Engineer: The target is a stress-response A/B barrel domain-containing protein from Dikarya, possibly just one domain of it: MTIVHIVLFEFKPTVGLATIQDVCSRMLNLRTQCIHPTSQKPYIRASSGGRDNSPEGQQGGFSHGFVVEFENEDDRKYYLEKDPAHLSFVKSLDGIMQRARIVDYEPGVF

The starting binder is a nanobody: QVQLQESGGGLVQAGGSLRLSCTTSGFIFSLYTMSWFRQAPGEEREFVGAITGLGGNTYYADSVKGRFTISRDNAKNTFYLQMNSLKTEDTAVYYCAAGLFTNTEADAYDYWGQGTQVTVSS

The predicted pose of the binder on its target:
Amino acid sequence: MTIVHIVLFEFKPTVGLATIQDVCSRMLNLRTQCIHPTSQKPYIRASSGGRDNSPEGQQGGFSHGFVVEFENEDDRKYYLEKDPAHLSFVKSLDGIMQRARIVDYEPGVF
Amino acid sequence: QVQLQESGGGLVQAGGSLRLSCTTSGFIFSLYTMSWFRQAPGEEREFVGAITGLGGNTYYADSVKGRFTISRDNAKNTFYLQMNSLKTEDTAVYYCAAGLFTNTEADAYDYWGQGTQVTVSS
Repeated sequence: MTIVHIVLFEFKPTVGLATIQDVCSRMLNLRTQCIHPTSQKPYIRASSGGRDNSPEGQQGGFSHGFVVEFENEDDRKYYLEKDPAHLSFVKSLDGIMQRARIVDYEPGVF
Repeated sequence: QVQLQESGGGLVQAGGSLRLSCTTSGFIFSLYTMSWFRQAPGEEREFVGAITGLGGNTYYADSVKGRFTISRDNAKNTFYLQMNSLKTEDTAVYYCAAGLFTNTEADAYDYWGQGTQVTVSS
């Protein structure tokens, strides 16, 4: 069953635009770089993201959001726990990222 | 449900040692930075140190460098603080905290334990 993985980022105040844009590019590139060990093929079903532009003012300090889709829980588990491209990306955020917020759901399950 | 539970606090004489533990559940421990904060009466929570989930990098406040050691056991979902050469100024409630990224500011951390009292007598 499809898993939707939502990630919001807040960057440290000392981080400049060039670094922010690099992080965002690398986050999106995970779709091509995350390869399933069994199939030897990309397994992220969909990925998108962008800078917040909501006029409601409810961002809570988060400036960027991303949506990643997996076909199933096993692919998400591999992504979070084992995938070397994803884990290297996460490791690289230390010193750059202030906070993240993550919400996951199966579409239609309330 | 996320839970963090500290243990190992108590009364110890100056110059002594104490080891705190933090057991965790409800999140993927290996992805989280774990941090110790402490709070003396009438004071704000003070960063003590942290260890990243990935890479195992450690960070310490200047006041504890060389005396305190942070470690983690990902197989047991457990995070530790070894405190040596304790001083009376180390007296505080010690809190275990979890967040995705290292930060010296308490408000950057998502999850907190209830705290364990450490009292250092002279």

How does it sit on the target?

Analyst: The complexes are computed models, and every binding outcome is a prediction drawn from them rather than a measurement. Residues are numbered sequentially along each chain, not by an antibody scheme.

In the binder's CDR1 loop, Ile28 rests against target Leu80 and Glu81, and Leu31 also meets Leu80. In CDR2, Leu54 lies on a helical patch of target Leu87, Val90 and Lys91, while Tyr59 hydrogen-bonds to target Asp94.

In CDR3, Leu100 contacts target Ile102, and Phe101 nestles among target Leu93, Met97, Arg99 and Ala100. Binder Thr102 hydrogen-bonds to target Lys12 and Asp94, and Asn103 to target Gln98. Binder Asp110 forms a salt bridge with target Arg101.

Engineer: Each step starts from the best design so far, and only improvements carry forward. First is Phe101→Val, at the ring sitting among target Leu93, Met97, Arg99 and Ala100. Does it leave binding intact?

Analyst: No, it is predicted to impair binding severely, and no reliable pose emerges. Valine is hydrophobic but much smaller, so it probably cannot fill the space between the target's helix and strand.

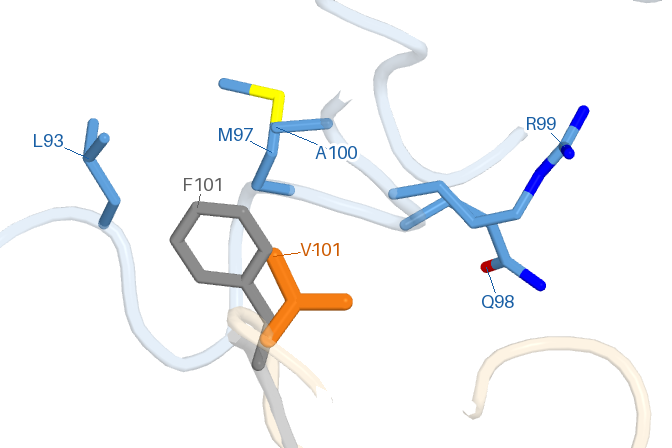
Phe101→Val overlaid on the earlier pose, with the old side chain gray, the new one orange, and target Leu93, Met97, Gln98, Arg99 and Ala100 blue. These views use one predicted model apiece and draw its polar contacts as dashes; some don't hold up in repeat predictions, and the text doesn't count them.

Engineer: Binder Gly55 in CDR2 only grazes target Lys91. Does Gly55→Asp weaken binding?

Analyst: No, predicted binding looks unaffected. The aspartate lies against Lys91 and forms a salt bridge, but the cost of pulling water off both charges may cancel the gain. Glycine stays.

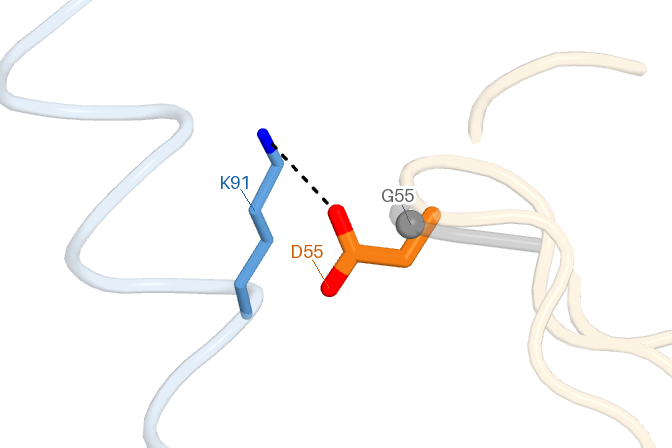
Gly55→Asp beside target Lys91.

Engineer: Binder Ile28 leans on target Leu80 and Glu81. Is binding diminished in the Ile28→Lys variant?

Analyst: Yes, greatly diminished in the prediction, with no dependable placement of the binder. Although lysine could in principle pair with Glu81, isoleucine's nonpolar contact with this helix likely matters more.

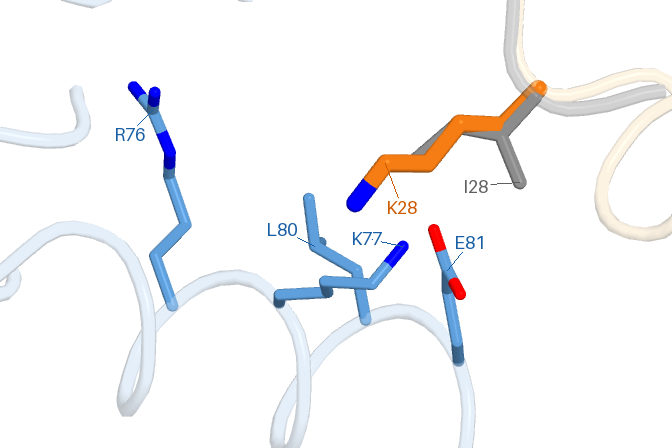
Ile28→Lys overlaid on the earlier pose, near target Arg76, Lys77, Leu80 and Glu81.

Engineer: Binder Thr52 in CDR2 scarcely reaches target Asp94. True or false: Thr52→Asn makes the nanobody a weaker binder.

Analyst: False; its predicted binding barely shifts. Asparagine gains a hydrogen bond to Asp94, which may simply replace one with water. The mutation is not kept.

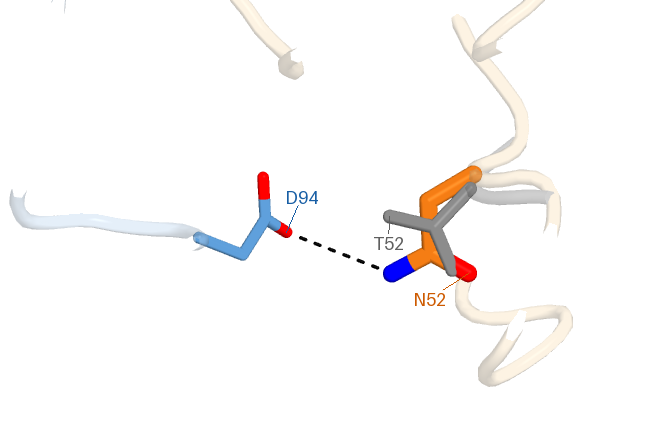
Thr52→Asn beside target Asp94.

Engineer: Back at binder Gly55, on the fringe of target Lys91, does Gly55→Tyr leave binding intact?

Analyst: No, modelled binding is badly impaired. There is no trustworthy pose to explain why, but a position that accepts aspartate may still lack room for a large ring.

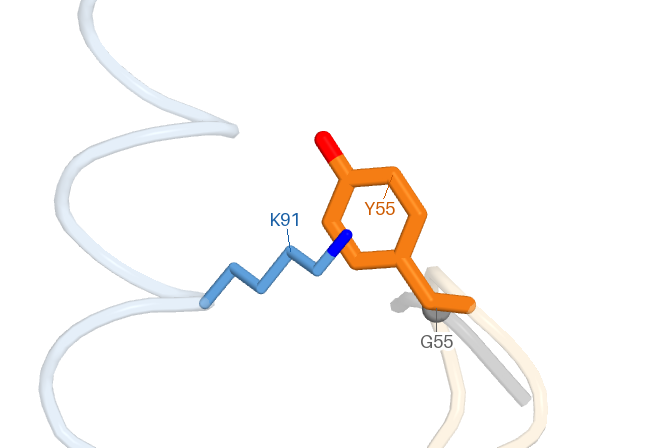
Gly55→Tyr overlaid on the earlier pose, beside target Lys91.

Engineer: Binder Leu54 covers target Leu87, Val90 and Lys91. Does Leu54→Val weaken binding?

Analyst: No, it is predicted to strengthen it. Valine meets the same residues, and binder Tyr59 now also presses against target Asp94. The shorter side chain may let CDR2 settle more snugly while keeping the patch covered. This becomes the best design so far.

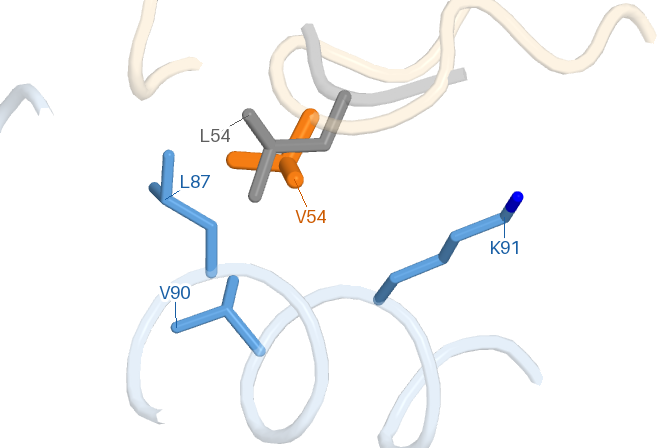
Leu54→Val against target Leu87, Val90 and Lys91.

Engineer: Binder Asp107 in CDR3 just brushes target Arg99. Is binding diminished with Asp107→Glu?

Analyst: No, computed binding is about the same. Glutamate makes no consistent contact with the target, so it probably carries the same charge out into solvent. Aspartate stays.

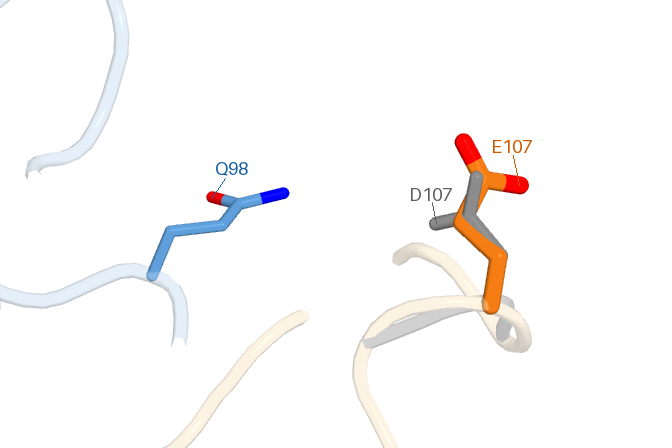
Asp107→Glu with target Gln98.

Engineer: Binder Thr102 hydrogen-bonds to target Asp94 and, through its backbone, to target Lys12. True or false: Thr102→Val makes a weaker binder.

Analyst: True, it is predicted to become far weaker, with no convincing pose. Valine has nearly threonine's shape but a methyl in place of the hydroxyl, which suggests that the hydroxyl's bond to Asp94 is important.

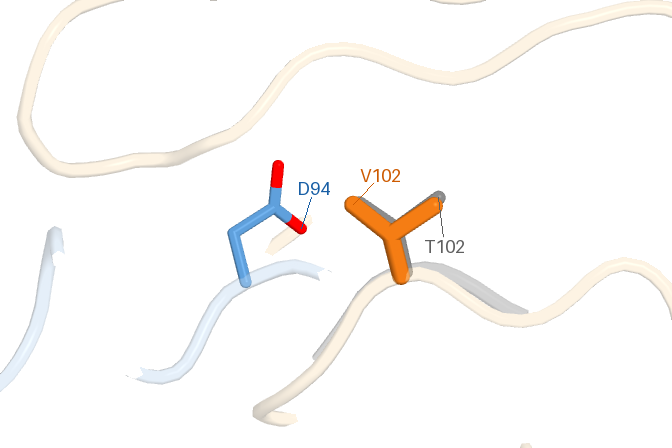
Thr102→Val overlaid on the earlier pose, beside target Asp94.

Engineer: In the best design so far, binder Ile28 touches target Leu80 and Glu81 only lightly. Does Ile28→Arg leave binding intact?

Analyst: No, predicted binding falls sharply, and the binder's placement becomes uncertain. As with lysine, a long, positive side chain seems a poor substitute for a compact hydrophobic one beside Leu80.

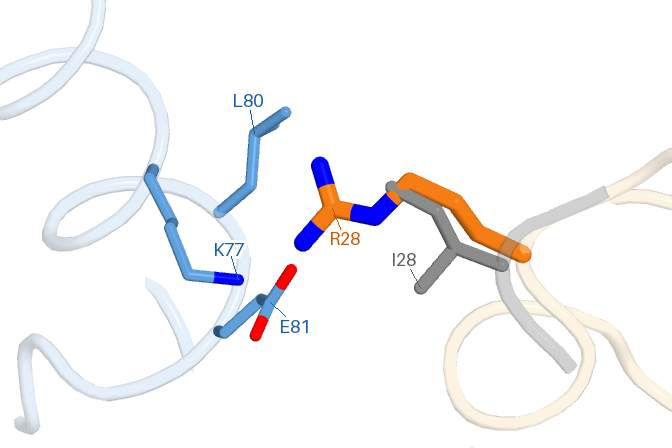
Ile28→Arg overlaid on the earlier pose, near target Lys77, Leu80 and Glu81.

Engineer: Binder Ala108 in CDR3 hardly reaches target Gln98 and Arg99. Does Ala108→Trp weaken binding?

Analyst: No, it strengthens modelled binding. Tryptophan spreads over target Glu10, Gln98 and Arg99. Elsewhere, binder Asn57 gains a hydrogen bond to target Asp94, while binder Leu100 loses its packing against target Ile102. The broad ring probably helps by covering the carbon stretches of those long polar side chains. Trp108 joins Val54 in the best design so far.

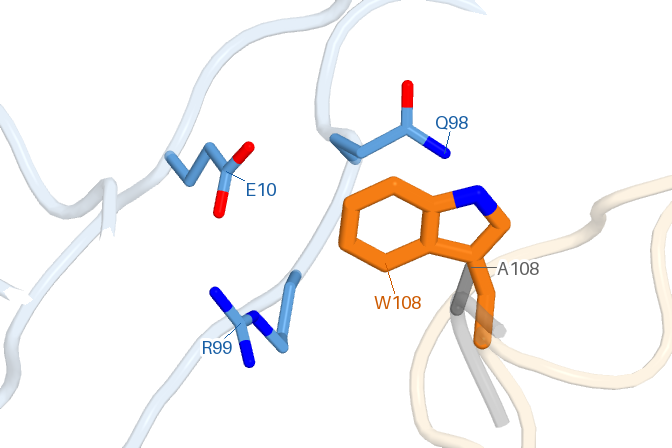
Ala108→Trp with target Glu10, Gln98 and Arg99.

Engineer: With that tryptophan lying across target Glu10, Gln98 and Arg99, is binding diminished in the Trp108→Ser variant?

Analyst: Yes, the prediction has it diminished. Serine hydrogen-bonds to Gln98 and still contacts Arg99, and binder Asn103 gains hydrogen bonds to target Lys12 and the Gln98 backbone. These apparently do not make up for the ring's coverage of the strands, so tryptophan stays.

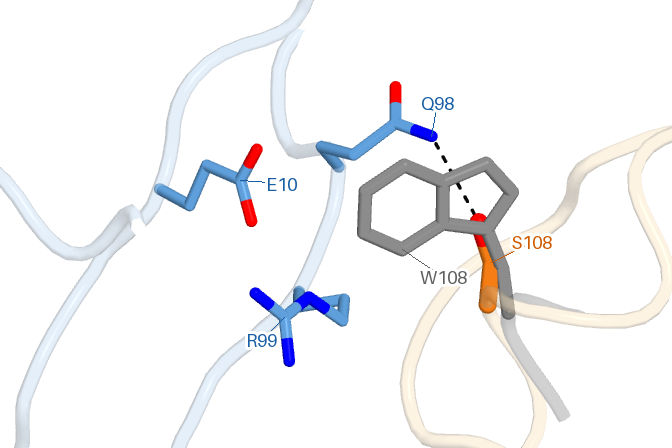
Trp108→Ser with target Glu10, Gln98 and Arg99.

Engineer: Ile28→Lys comes up again, now with Val54 and Trp108 in the binder and the isoleucine resting on target Leu80 and Glu81. True or false: it makes a weaker binder.

Analyst: True, predicted binding is much weaker, again without a reliable pose. The gains in the other loops do not appear to offset a positive charge here.

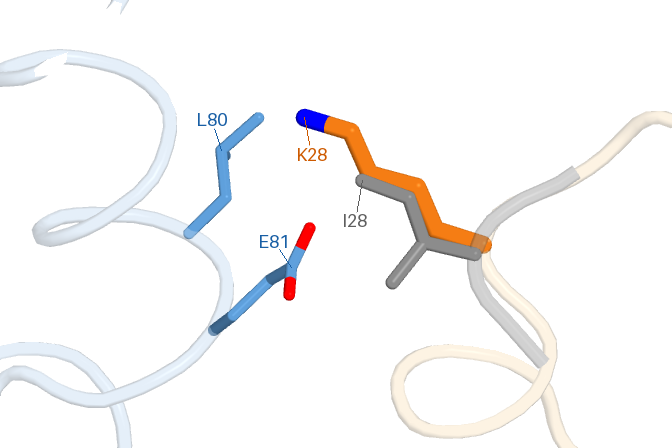
Ile28→Lys overlaid on the earlier pose, beside target Leu80 and Glu81.

Engineer: Binder Thr52 still has only a glancing contact with target Asp94. Does Thr52→Tyr leave binding intact?

Analyst: Yes, and it is predicted to improve it. Tyrosine hydrogen-bonds to the backbone of target Val90 and lies against target Lys91 and Asp94. Asparagine's hydrogen bond here brings no gain, so the advantage likely comes from tyrosine's longer reach and ring packing. The best design so far now carries Tyr52, Val54 and Trp108.

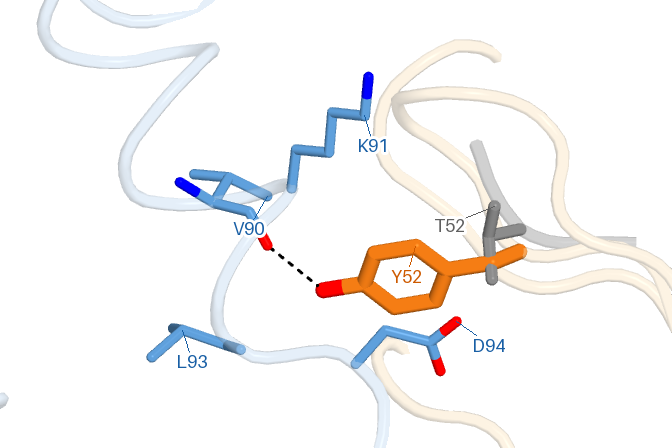
Thr52→Tyr among target Val90, Lys91, Leu93 and Asp94.

Engineer: Binder Gly55 continues to skim target Lys91. Does Gly55→Pro weaken binding?

Analyst: Yes, by a wide margin in the prediction. Proline sits against Lys91, but binder Val54 loses its own contact with that lysine. Proline's rigid backbone may distort the loop and displace its neighbor.

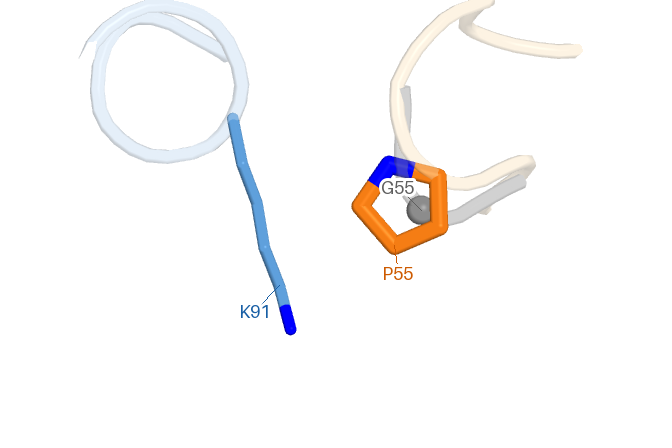
Gly55→Pro beside target Lys91.

Engineer: Binder Leu100 now makes only faint contact with target Ala100 and Ile102. Is binding diminished with Leu100→Val?

Analyst: Yes, computed binding is heavily diminished, and no clear pose remains. Such light contacts do not explain the loss. Perhaps leucine helps shape CDR3 and position the neighboring Phe101 in a way that valine, branched close to the backbone, cannot.

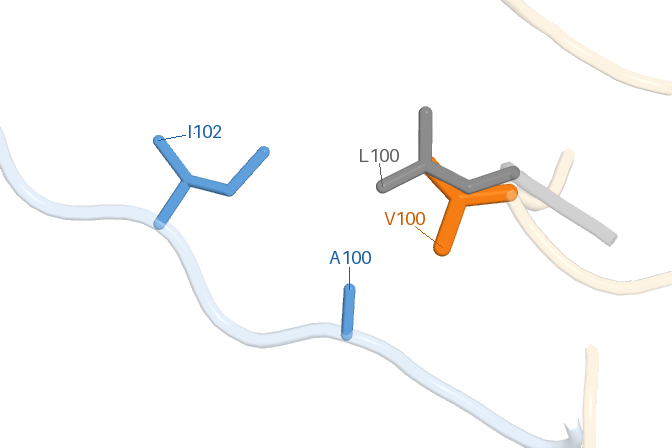
Leu100→Val overlaid on the earlier pose, near target Ala100 and Ile102.

Engineer: True or false: Gly55→Arg, at the glycine that grazes target Lys91, makes a weaker binder.

Analyst: True, it is expected to be far weaker, and the binder cannot be placed with confidence. Arginine brings bulk and a positive charge next to Lys91. Either could hurt, given that tyrosine fares badly here and the smaller, negative aspartate is tolerated.

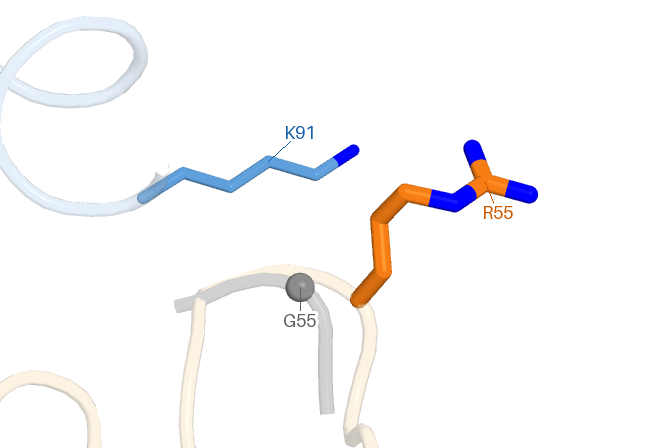
Gly55→Arg overlaid on the earlier pose, beside target Lys91.

Engineer: Binder Val54 sits on target Leu87, Val90 and Lys91. Does Val54→Gln leave binding intact?

Analyst: No, it severely impairs predicted binding and leaves no credible pose. This largely nonpolar patch accepts leucine and prefers valine, so glutamine's polar amide is probably costly to bury there.

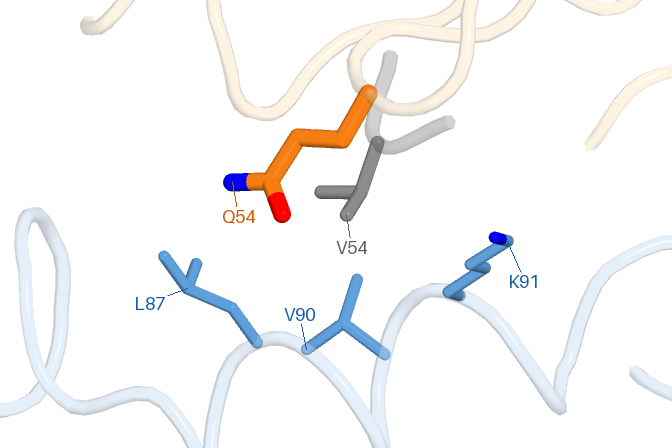
Val54→Gln overlaid on the earlier pose, with target Leu87, Val90 and Lys91.

Engineer: Binder Phe101 now contacts target Leu93, Met97, Gln98, Arg99 and Ala100. Does Phe101→Tyr weaken binding?

Analyst: Yes, drastically, according to the prediction. The binder takes a different pose, in which the tyrosine hydrogen-bonds to target Asp52 and rests on target Gly61, Phe62 and Ser63. The original pocket likely offers no room or no partner for the added hydroxyl.

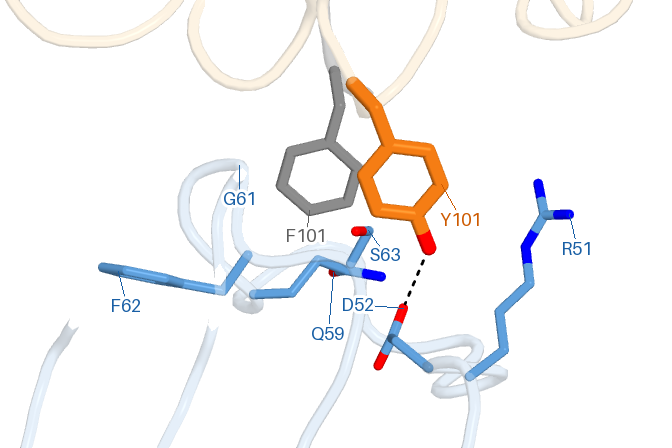
Phe101→Tyr with the earlier binder overlaid on the variant's pose, near target Asp52, Gly61, Phe62 and Ser63.

Engineer: Binder Asn57 in CDR2 hydrogen-bonds to target Asp94. Is binding diminished in the Asn57→Val variant?

Analyst: Yes, modelled binding is greatly diminished. Valine only brushes Asp94, which also loses its packing with binder Tyr59 and its hydrogen bond with binder Thr102. Binder Leu100 gains packing against target Ala100, but that does not compensate. Asn57 seems to support a whole network around the aspartate.

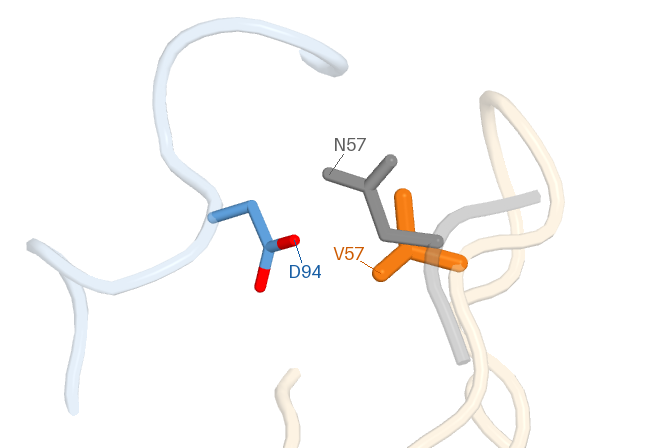
Asn57→Val beside target Asp94.

Engineer: Which design is best overall?

Analyst: The one carrying Thr52→Tyr + Leu54→Val + Ala108→Trp. It is predicted to bind far better than the starting design, and its interface is modelled with confidence. Its sequence is: QVQLQESGGGLVQAGGSLRLSCTTSGFIFSLYTMSWFRQAPGEEREFVGAIYGVGGNTYYADSVKGRFTISRDNAKNTFYLQMNSLKTEDTAVYYCAAGLFTNTEADWYDYWGQGTQVTVSS

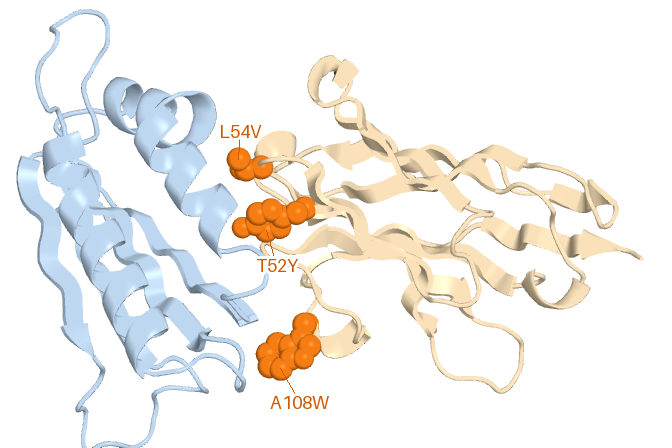
The whole final complex, with the target pale blue, the binder pale orange, and binder Tyr52, Val54 and Trp108 as orange spheres.

Engineer: What does this target want from a binder?

Analyst: The predictions favor closely fitted hydrophobic side chains: Phe101 in the pocket by target Leu93 and Met97, a compact Val54 on target Leu87 and Val90, and Ile28 alongside Leu31 at target Leu80. They also favor aromatic rings where small residues fall short of the surface, with Tyr52 reaching the target helix and Trp108 covering target Glu10, Gln98 and Arg99.

Target Asp94 appears to be the polar hub, best served by hydrogen bonds from binder Asn57, Tyr59 and Thr102, while binder Asn103 bonds to target Lys12 and Gln98 nearby.

On the binder, the predictions disfavor positive charge at 28, a polar amide at 54, bulky residues or proline at 55, and nonpolar replacements at 57 or 102. They also disfavor shortening Leu100, and either shrinking Phe101 or giving it a hydroxyl. An extra salt bridge or hydrogen bond alone brings no predicted gain here; the gains accompany added packing that leaves the Asp94 network in place.